Designing an antibody Fv against the Cro/Cl protein

This site on the Cro/Cl protein poses a mixed chemical problem. Glutamates and lysines, which need water or polar partners, lie beside methionine, leucine and isoleucine, which favor burial. A binder has to cover the greasy side chains without stranding the charged ones.

Target sequence: MAETLRTHRERAKLTQKEVAEMIGVTPNTINNWEKDSSNLKDFYTKKFMEIYKVTYDDIFLGKEHRISVPLLNKHAS

Starting binder: VH: QVQLVQSGAEVKKPGASVKVSCKAFGYTSTRYFMHWVRQAPGQGLEWVGWIFDFIGLPNYAQKFQGRVTMTRDTSISTAYMELSRLRSDDTAVYYCARADGDHSVIDIWGQGTMVTVSS VL: DIQMTQSPSSVSASVGDRVTIACRASESIDNYLNWYQQRPGKAPQLLIYAASSLQSGVPSRFSGSGSGTDFTLTINSLQPEDFATYYCQQGAFIPKTFGGGTKLEIK

Computed backbone of the complex, before any changes:
Amino acid sequence: MAETLRTHRERAKLTQKEVAEMIGVTPNTINNWEKDSSNLKDFYTKKFMEIYKVTYDDIFLGKEHRISVPLLNKHAS
Amino acid sequence: QVQLVQSGAEVKKPGASVKVSCKAFGYTSTRYFMHWVRQAPGQGLEWVGWIFDFIGLPNYAQKFQGRVTMTRDTSISTAYMELSRLRSDDTAVYYCARADGDHSVIDIWGQGTMVTVSS
Amino acid sequence: DIQMTQSPSSVSASVGDRVTIACRASESIDNYLNWYQQRPGKAPQLLIYAASSLQSGVPSRFSGSGSGTDFTLTINSLQPEDFATYYCQQGAFIPKTFGGGTKLEIK
Repeated sequence: MAETLRTHRERAKLTQKEVAEMIGVTPNTINNWEKDSSNLKDFYTKKFMEIYKVTYDDIFLGKEHRISVPLLNKHAS
Repeated sequence: QVQLVQSGAEVKKPGASVKVSCKAFGYTSTRYFMHWVRQAPGQGLEWVGWIFDFIGLPNYAQKFQGRVTMTRDTSISTAYMELSRLRSDDTAVYYCARADGDHSVIDIWGQGTMVTVSS
Repeated sequence: DIQMTQSPSSVSASVGDRVTIACRASESIDNYLNWYQQRPGKAPQLLIYAASSLQSGVPSRFSGSGSGTDFTLTINSLQPEDFATYYCQQGAFIPKTFGGGTKLEIK
């Protein structure tokens, strides 16, 4: 089941400041990408995969607007 | 407060390797980035890279990719920087440095380690 | 990589003078700009972080300003202990980059 960048970060117990430093961007950029990852470049997606220890298919790429119940429920993936 | 103490000066020949240590005193958390910054004689400051102690993840400036390795031993609060295939323009003072507390800003610096590379 | 252009490269000044040092980033770094002082033979010391925030223990005659790409360090009423080299540094992006330095010499 694909999960947002924010969910992966919180599960890893990392702060936005720490992830920003690890990726090489500002904390504001991380915050913006967590709200909307629709246009996240492949280069950065791979860095998130390394940091969060997840595969490409584990990452939801899109806007962090209200997500349907199936996406919030692990049995739906 | 956190204090950083580095290993002593080194004299090396071209082609050799050097490993500099940086021991932290007065802090027990692993949630910090240890930066390495060098300064050639009479020159400015140059960032070499960092290691995030919590997960042991390093990041290197492209100039040093393939020649630098940053590691740490959390049990003794010590970070290491190893630079291989040394050449004369690697002659510099090498500093370890980090934030104090949860700042991302480099604030605390080691005393520096002079590495001299000469034939 | 973010290029940090610092000017002037050196300045001669007298005790009591007001000195300004400029730093320009090749792209916006918001307020992630730090200033360091380095005395001869010593490690750098943080003066200013977040463009304008004074580090604890730093005299109030030091001030920083700017955001985006253009930044200034100002020393009001220069003191003998202020003769050192000053570096700006961007903390927004990897690799971290420093300005080329400004050597402040006594006239």

All structures and outcomes here are computed, not measured. Numbering runs sequentially along each chain and follows no antibody scheme. Each trial alters the template, meaning the best design so far.

1. Could heavy-chain F54->W give the binder a tighter hold on the target? Result: No, a looser hold is predicted. In the template, this CDR-H2 phenylalanine rests against target L14. With tryptophan, the binder cannot be placed reliably, so its new contacts are unknown. The double ring may be too bulky for this spot. The template keeps F54.

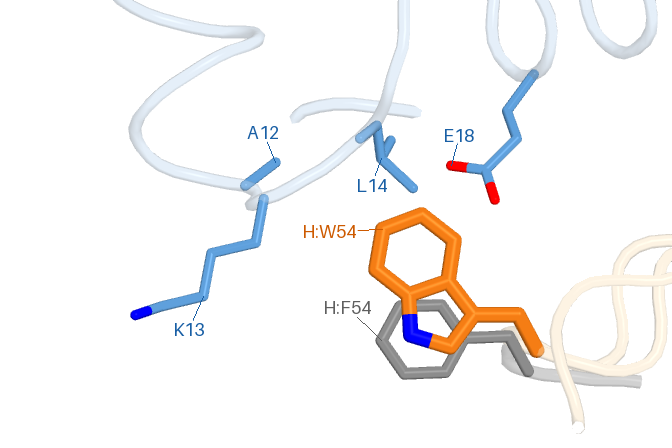
Heavy-chain F54->W is laid onto the template's pose near target A12, K13, L14 and E18, with the old side chain gray, the new one orange and target residues blue. Only one of the repeated predictions is pictured each time, with dashes for its possible hydrogen bonds; some don't hold up in repeat predictions, and the text doesn't count them.

2. What does heavy-chain F52->Y do to binding? Result: It impairs predicted binding. F52, in CDR-H2, lies against target E18 and M22, while the tyrosine variant has no trustworthy bound arrangement. The added hydroxyl needs both room and a polar partner, and may find neither here. F52 stays.

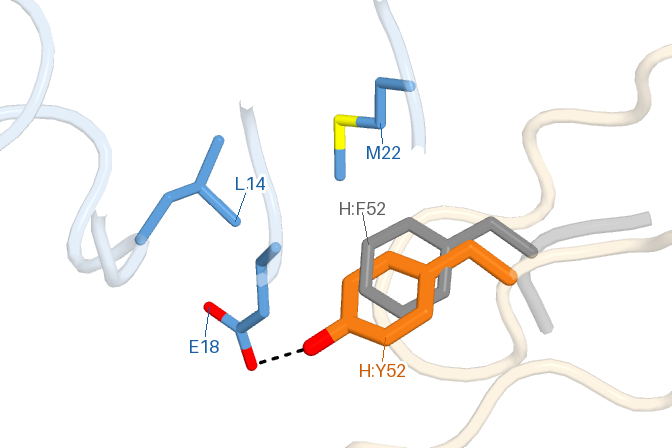
Heavy-chain F52->Y is shown with target L14, E18 and M22.

3. Does heavy-chain F33->Y weaken or strengthen the binder's grip? Result: It greatly weakens the modelled grip. This CDR-H1 ring sits among target E18, E21 and M22. Tyrosine might seem a natural partner for the glutamates, but the variant's position on the target is uncertain. A plausible inference is that the space is too snug for a hydroxyl. The template is unchanged.

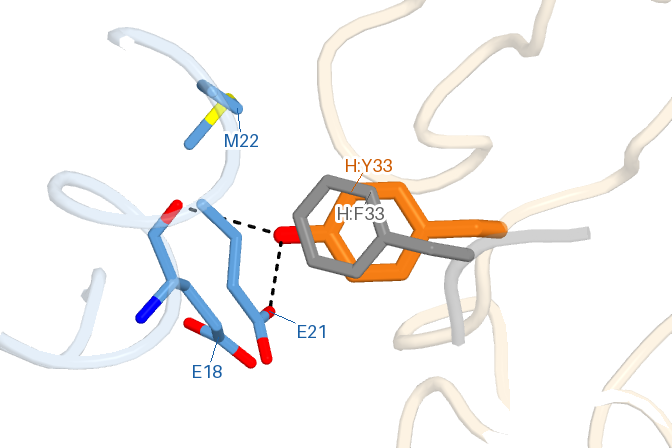
Heavy-chain F33->Y is shown with target E18, E21 and M22.

4. Could heavy-chain R31->Y tighten the hold? Result: No, the predicted hold is far looser. R31, in CDR-H1, forms a salt bridge with target E18 and a hydrogen bond to the backbone of target K13. The variant yields no dependable complex. Tyrosine has no positive charge to offer the glutamate, which probably contributes to the loss. R31 stays.

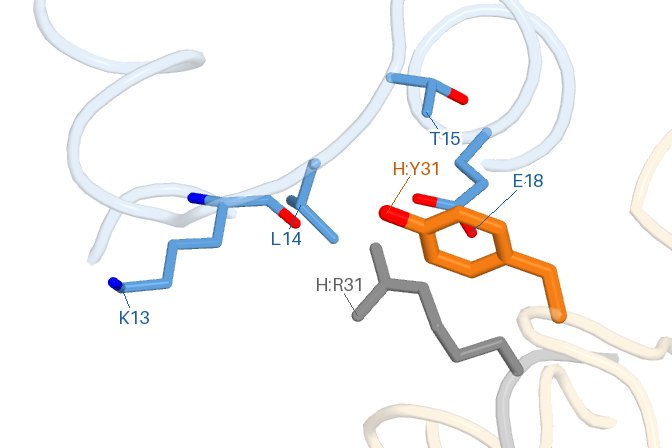
Heavy-chain R31->Y is laid onto the template's pose beside target K13, L14, T15 and E18.

5. How does light-chain K96->N affect binding? Result: It impairs computed binding. K96 reaches from CDR-L3 to make a salt bridge with target E21. Asparagine is shorter and neutral, so losing that charge pair is the likely cause, although the variant's placement is too uncertain to inspect. The template keeps K96.

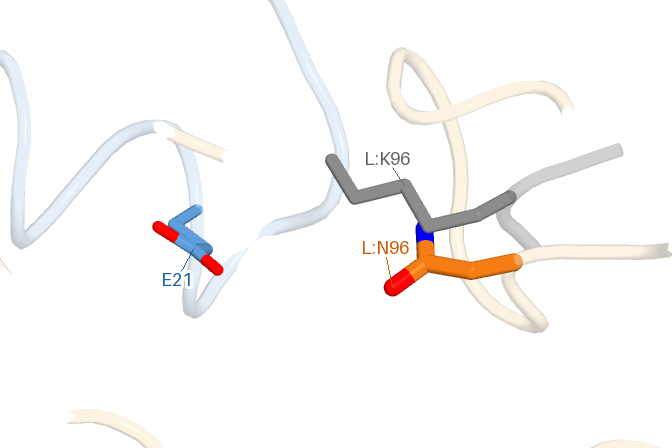
Light-chain K96->N is shown with target E21.

6. Does light-chain I94->L weaken or strengthen the grip? Result: It strengthens the predicted grip. Both side chains lie against target G24 from CDR-L3, and elsewhere heavy-chain I55 loses contact with target M22. These contacts do not explain the gain, though leucine's different branching may fit better against the backbone that glycine leaves exposed. L94 enters the template.

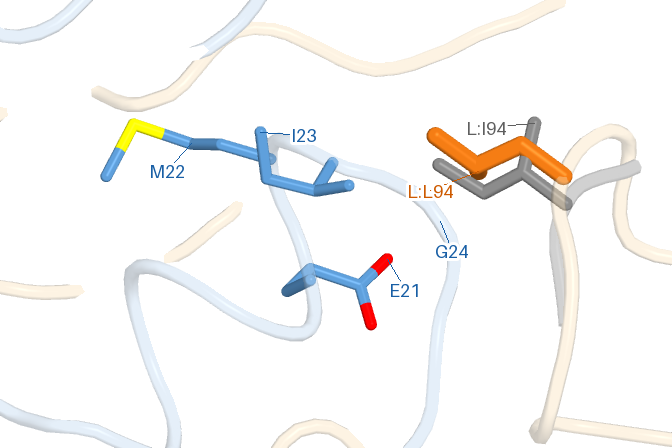
Light-chain I94->L is shown with target E21, M22, I23 and G24.

7. Could light-chain D30->E give a tighter hold? Result: Yes, a tighter hold is predicted. This CDR-L1 residue only grazes target T26, both before and after the change. Glutamate carries the same charge a little farther from the backbone, but the contacts reveal no reason for the improvement. E30 is carried forward.

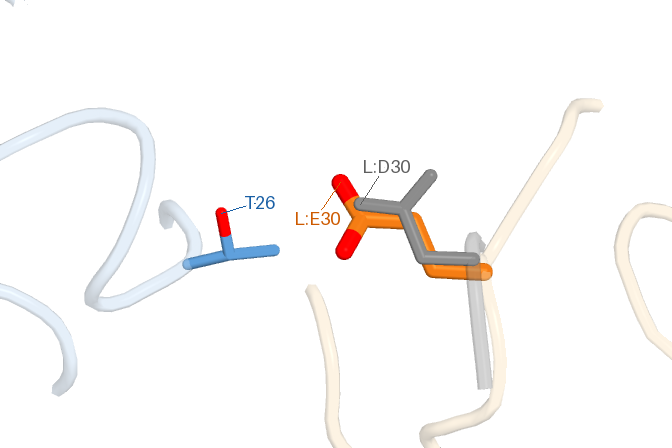
Light-chain D30->E is shown with target T26.

8. What does heavy-chain F54->Y do to binding? Result: Essentially no effect is predicted. Tyrosine leans on target L14 just as phenylalanine does. Set beside the tryptophan trial, this suggests that the position accepts a hydroxyl more readily than a larger ring system. The template keeps F54.

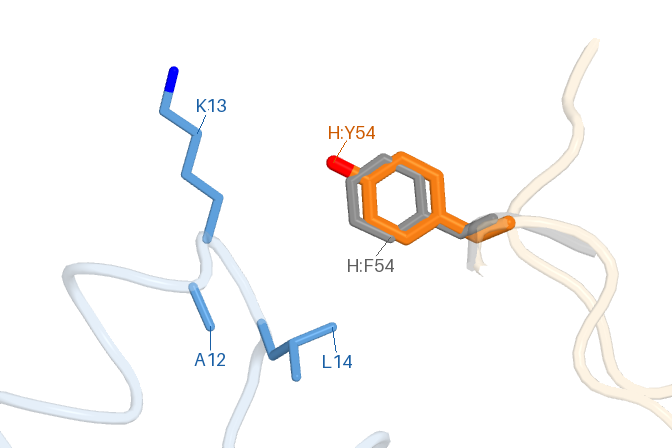
Heavy-chain F54->Y is shown with target A12, K13 and L14.

9. Does light-chain A92->L weaken or strengthen the grip? Result: It strengthens the modelled grip. Alanine in CDR-L3 merely brushes target G24, V25 and T26, whereas leucine settles against V25 and T26. The longer nonpolar side chain plausibly fills spare room beside this target loop. Heavy-chain contacts shift too: I55 regains target M22 and L57 meets target E50 and I51, while F33 leaves target E18 and W50 loses its hydrogen bond and packing with target E21. The benefit may therefore reflect a wider reseating of the binder. L92 joins the template.

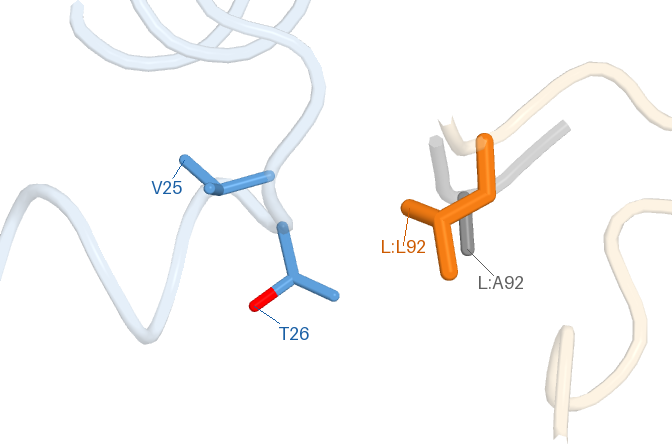
Light-chain A92->L is shown with target V25 and T26.

10. Could heavy-chain L57->I tighten the hold? Result: No, the predicted hold stays similar. Leucine in CDR-H2 contacts target E50 and I51. Isoleucine keeps only I51, while heavy-chain I55 picks up target L14. These shifts may offset each other, and either nonpolar isomer appears acceptable. The template keeps L57.

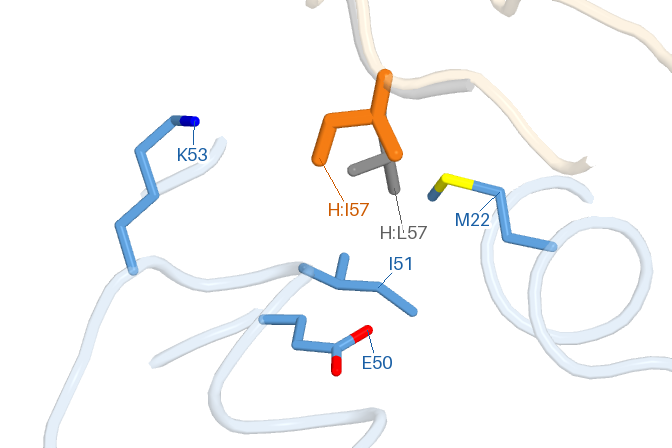
Heavy-chain L57->I is shown with target M22, E50, I51 and K53.

11. How do heavy-chain F54->R and I55->V together affect binding? Result: They severely impair predicted binding. Where F54 rests on target L14, arginine only skims A12, K13 and L14. Valine contacts target L14 in place of isoleucine's contact with M22, and light-chain L92 loses target V25. Poorer nonpolar coverage or a positive charge near target K13 could be responsible, but neither change is tested alone. Both are dropped.

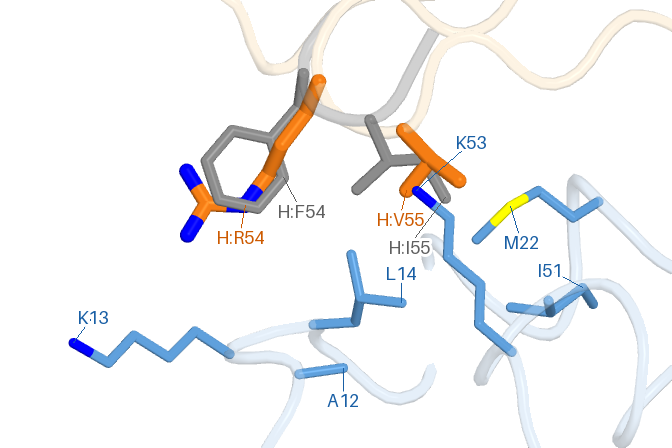
Heavy-chain F54->R and I55->V are shown with target A12, K13, L14, M22, I51 and K53.

12. Do heavy-chain G101->S and S104->G together weaken or strengthen the grip? Result: They strengthen the computed grip. In CDR-H3, G101 has no lasting contact with the target, but serine lies against target K17 and E18. Heavy-chain position 104 stays in only faint contact with target E21, and heavy-chain R31 adds packing against E18. A small polar side chain may suit this charged stretch of helix, and glycine may help the binder's loop adjust, but the credit belongs to the pair. Both enter the template.

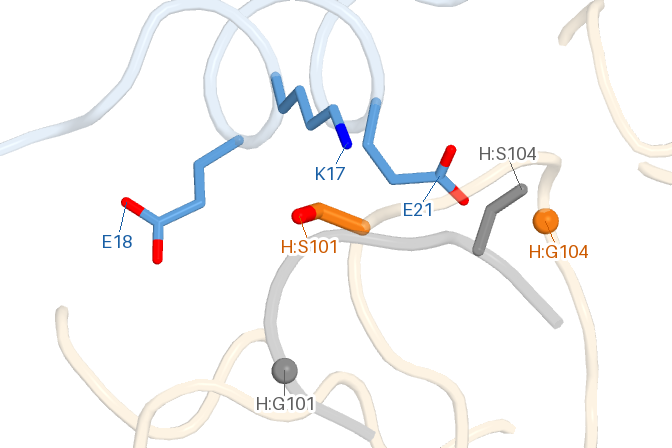
Heavy-chain G101->S and S104->G are shown with target K17, E18 and E21, with the old binder laid onto the new pose.

13. Could heavy-chain F33->H and L57->I together give a tighter hold? Result: No, a far looser hold is predicted. Histidine keeps phenylalanine's contact with target E21 but loses M22, while isoleucine preserves contact with target E50 and I51. Heavy-chain W50 trades target M22 for E21, heavy-chain S101 loses target K17, and light-chain Y32 loses target T26. Because L57->I alone makes little difference on an earlier template, the more polar histidine is the likelier cause, though it is not isolated. Neither change is kept.

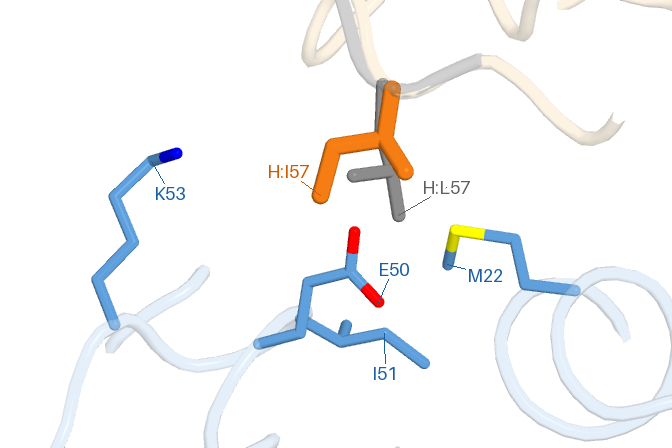
Heavy-chain L57->I is shown with target M22, E50, I51 and K53.

14. What does heavy-chain F52->V do to binding? Result: It impairs modelled binding. Valine retains target M22 but no longer reaches E18. Elsewhere in the heavy chain, F54 leaves target K13 and gains E18 and M22, W50 gains target E21, R31 loses its packing against target E18, and S101 loses target K17. Neighboring rings seem to compensate only partly for the missing phenyl group. F52 stays.

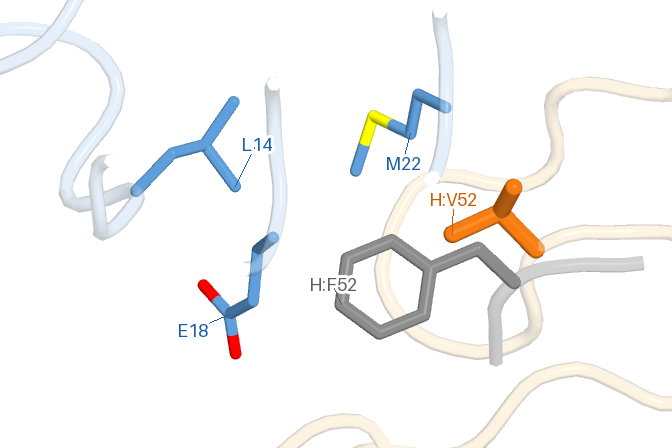
Heavy-chain F52->V is shown with target L14, E18 and M22.

15. Does heavy-chain F33->L weaken or strengthen the grip? Result: It weakens the predicted grip. Like histidine, leucine keeps target E21 and loses M22. Heavy-chain F52 gains target L14, and heavy-chain S101 loses target K17. Being nonpolar is apparently not enough: taken with the tyrosine trial, this points to a need for phenylalanine's particular size and shape. F33 stays.

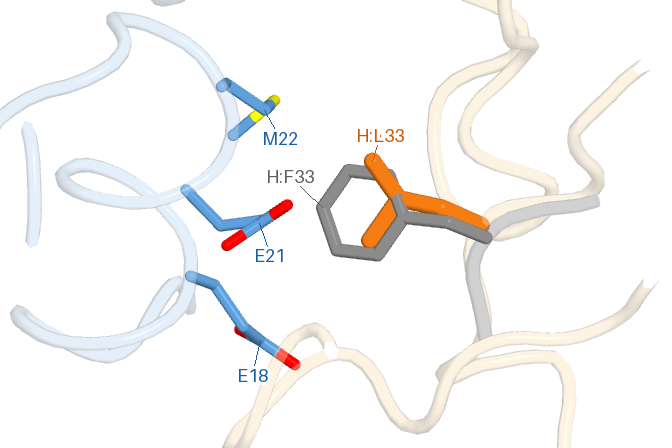
Heavy-chain F33->L is shown with target E18, E21 and M22.

16. Could heavy-chain W50->V tighten the hold? Result: No, the computed hold is far looser. This CDR-H2 tryptophan lies against target M22, whereas valine makes no consistent contact with the target. Heavy-chain F52 also loses target E18, and heavy-chain F54 exchanges target K13 for E18 and M22. The large ring probably both covers the methionine and supports its own neighbors. The template keeps W50.

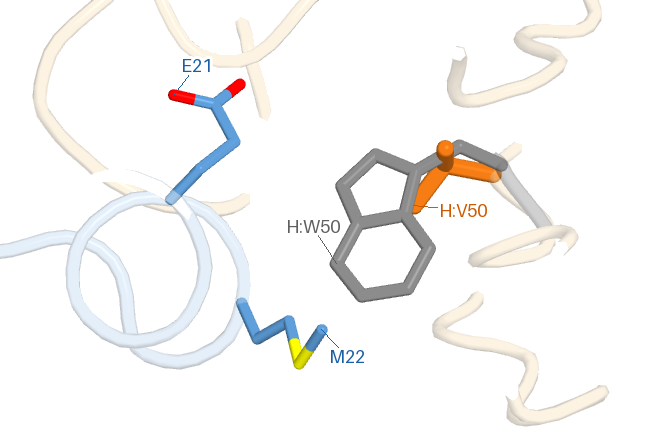
Heavy-chain W50->V is shown with target E21 and M22.

17. How does heavy-chain F52->L affect binding? Result: It severely impairs predicted binding. Leucine keeps target M22 but gives up E18. Although heavy-chain F33 gains E18, heavy-chain R31 loses its packing there, heavy-chain L57 loses target E50, and light-chain L94 loses target I23. Tyrosine, valine and leucine all fall short, suggesting that a plain phenyl ring fits best. The contacts do not clearly explain why leucine costs more than valine. F52 stays.

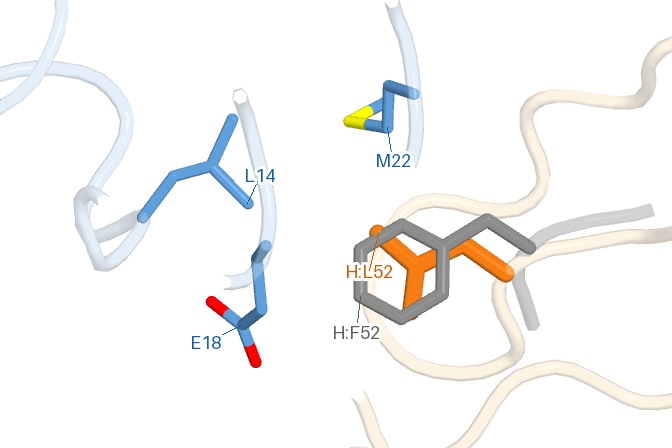
Heavy-chain F52->L is shown with target L14, E18 and M22.

The best design overall is the template from trial 12, which carries light-chain D30->E, A92->L and I94->L with heavy-chain G101->S and S104->G. It is predicted to bind far better than the starting design, and its interface is modelled with confidence.

Final binder: VH: QVQLVQSGAEVKKPGASVKVSCKAFGYTSTRYFMHWVRQAPGQGLEWVGWIFDFIGLPNYAQKFQGRVTMTRDTSISTAYMELSRLRSDDTAVYYCARADSDHGVIDIWGQGTMVTVSS VL: DIQMTQSPSSVSASVGDRVTIACRASESIENYLNWYQQRPGKAPQLLIYAASSLQSGVPSRFSGSGSGTDFTLTINSLQPEDFATYYCQQGLFLPKTFGGGTKLEIK

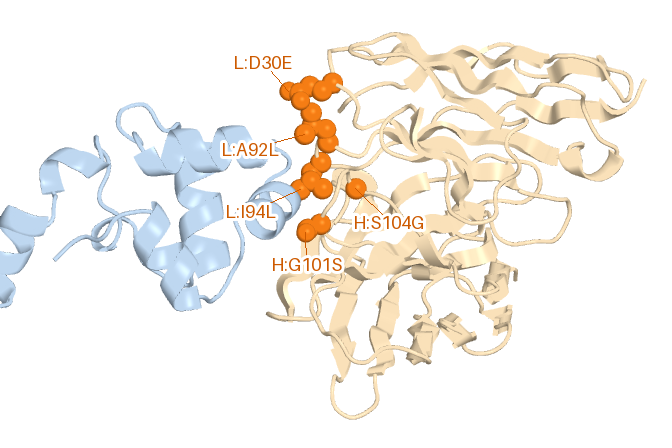
The whole final complex is shown with the target pale blue, the binder pale orange and the side chains that differ from the start as orange spheres.

The predictions favor an aromatic cluster around target M22, made of heavy-chain F33, W50 and F52, with I55 alongside. They also favor positive partners for the neighboring glutamates: heavy-chain R31 for target E18 and light-chain K96 for target E21. There is more latitude at heavy-chain 54, where phenylalanine or tyrosine suits target L14, and at heavy-chain 57, where leucine or isoleucine suits target I51.

Along target I23 to T26, the predictions prefer leucines at light-chain 92 and 94 and, for unclear reasons, glutamate at light-chain 30. Beside the charged helix, they prefer heavy-chain S101 and G104 as a pair. They argue against removing either salt bridge, shrinking the rings around target M22, adding a hydroxyl at heavy-chain 33 or 52, placing tryptophan at heavy-chain 54, or combining heavy-chain R54 with V55.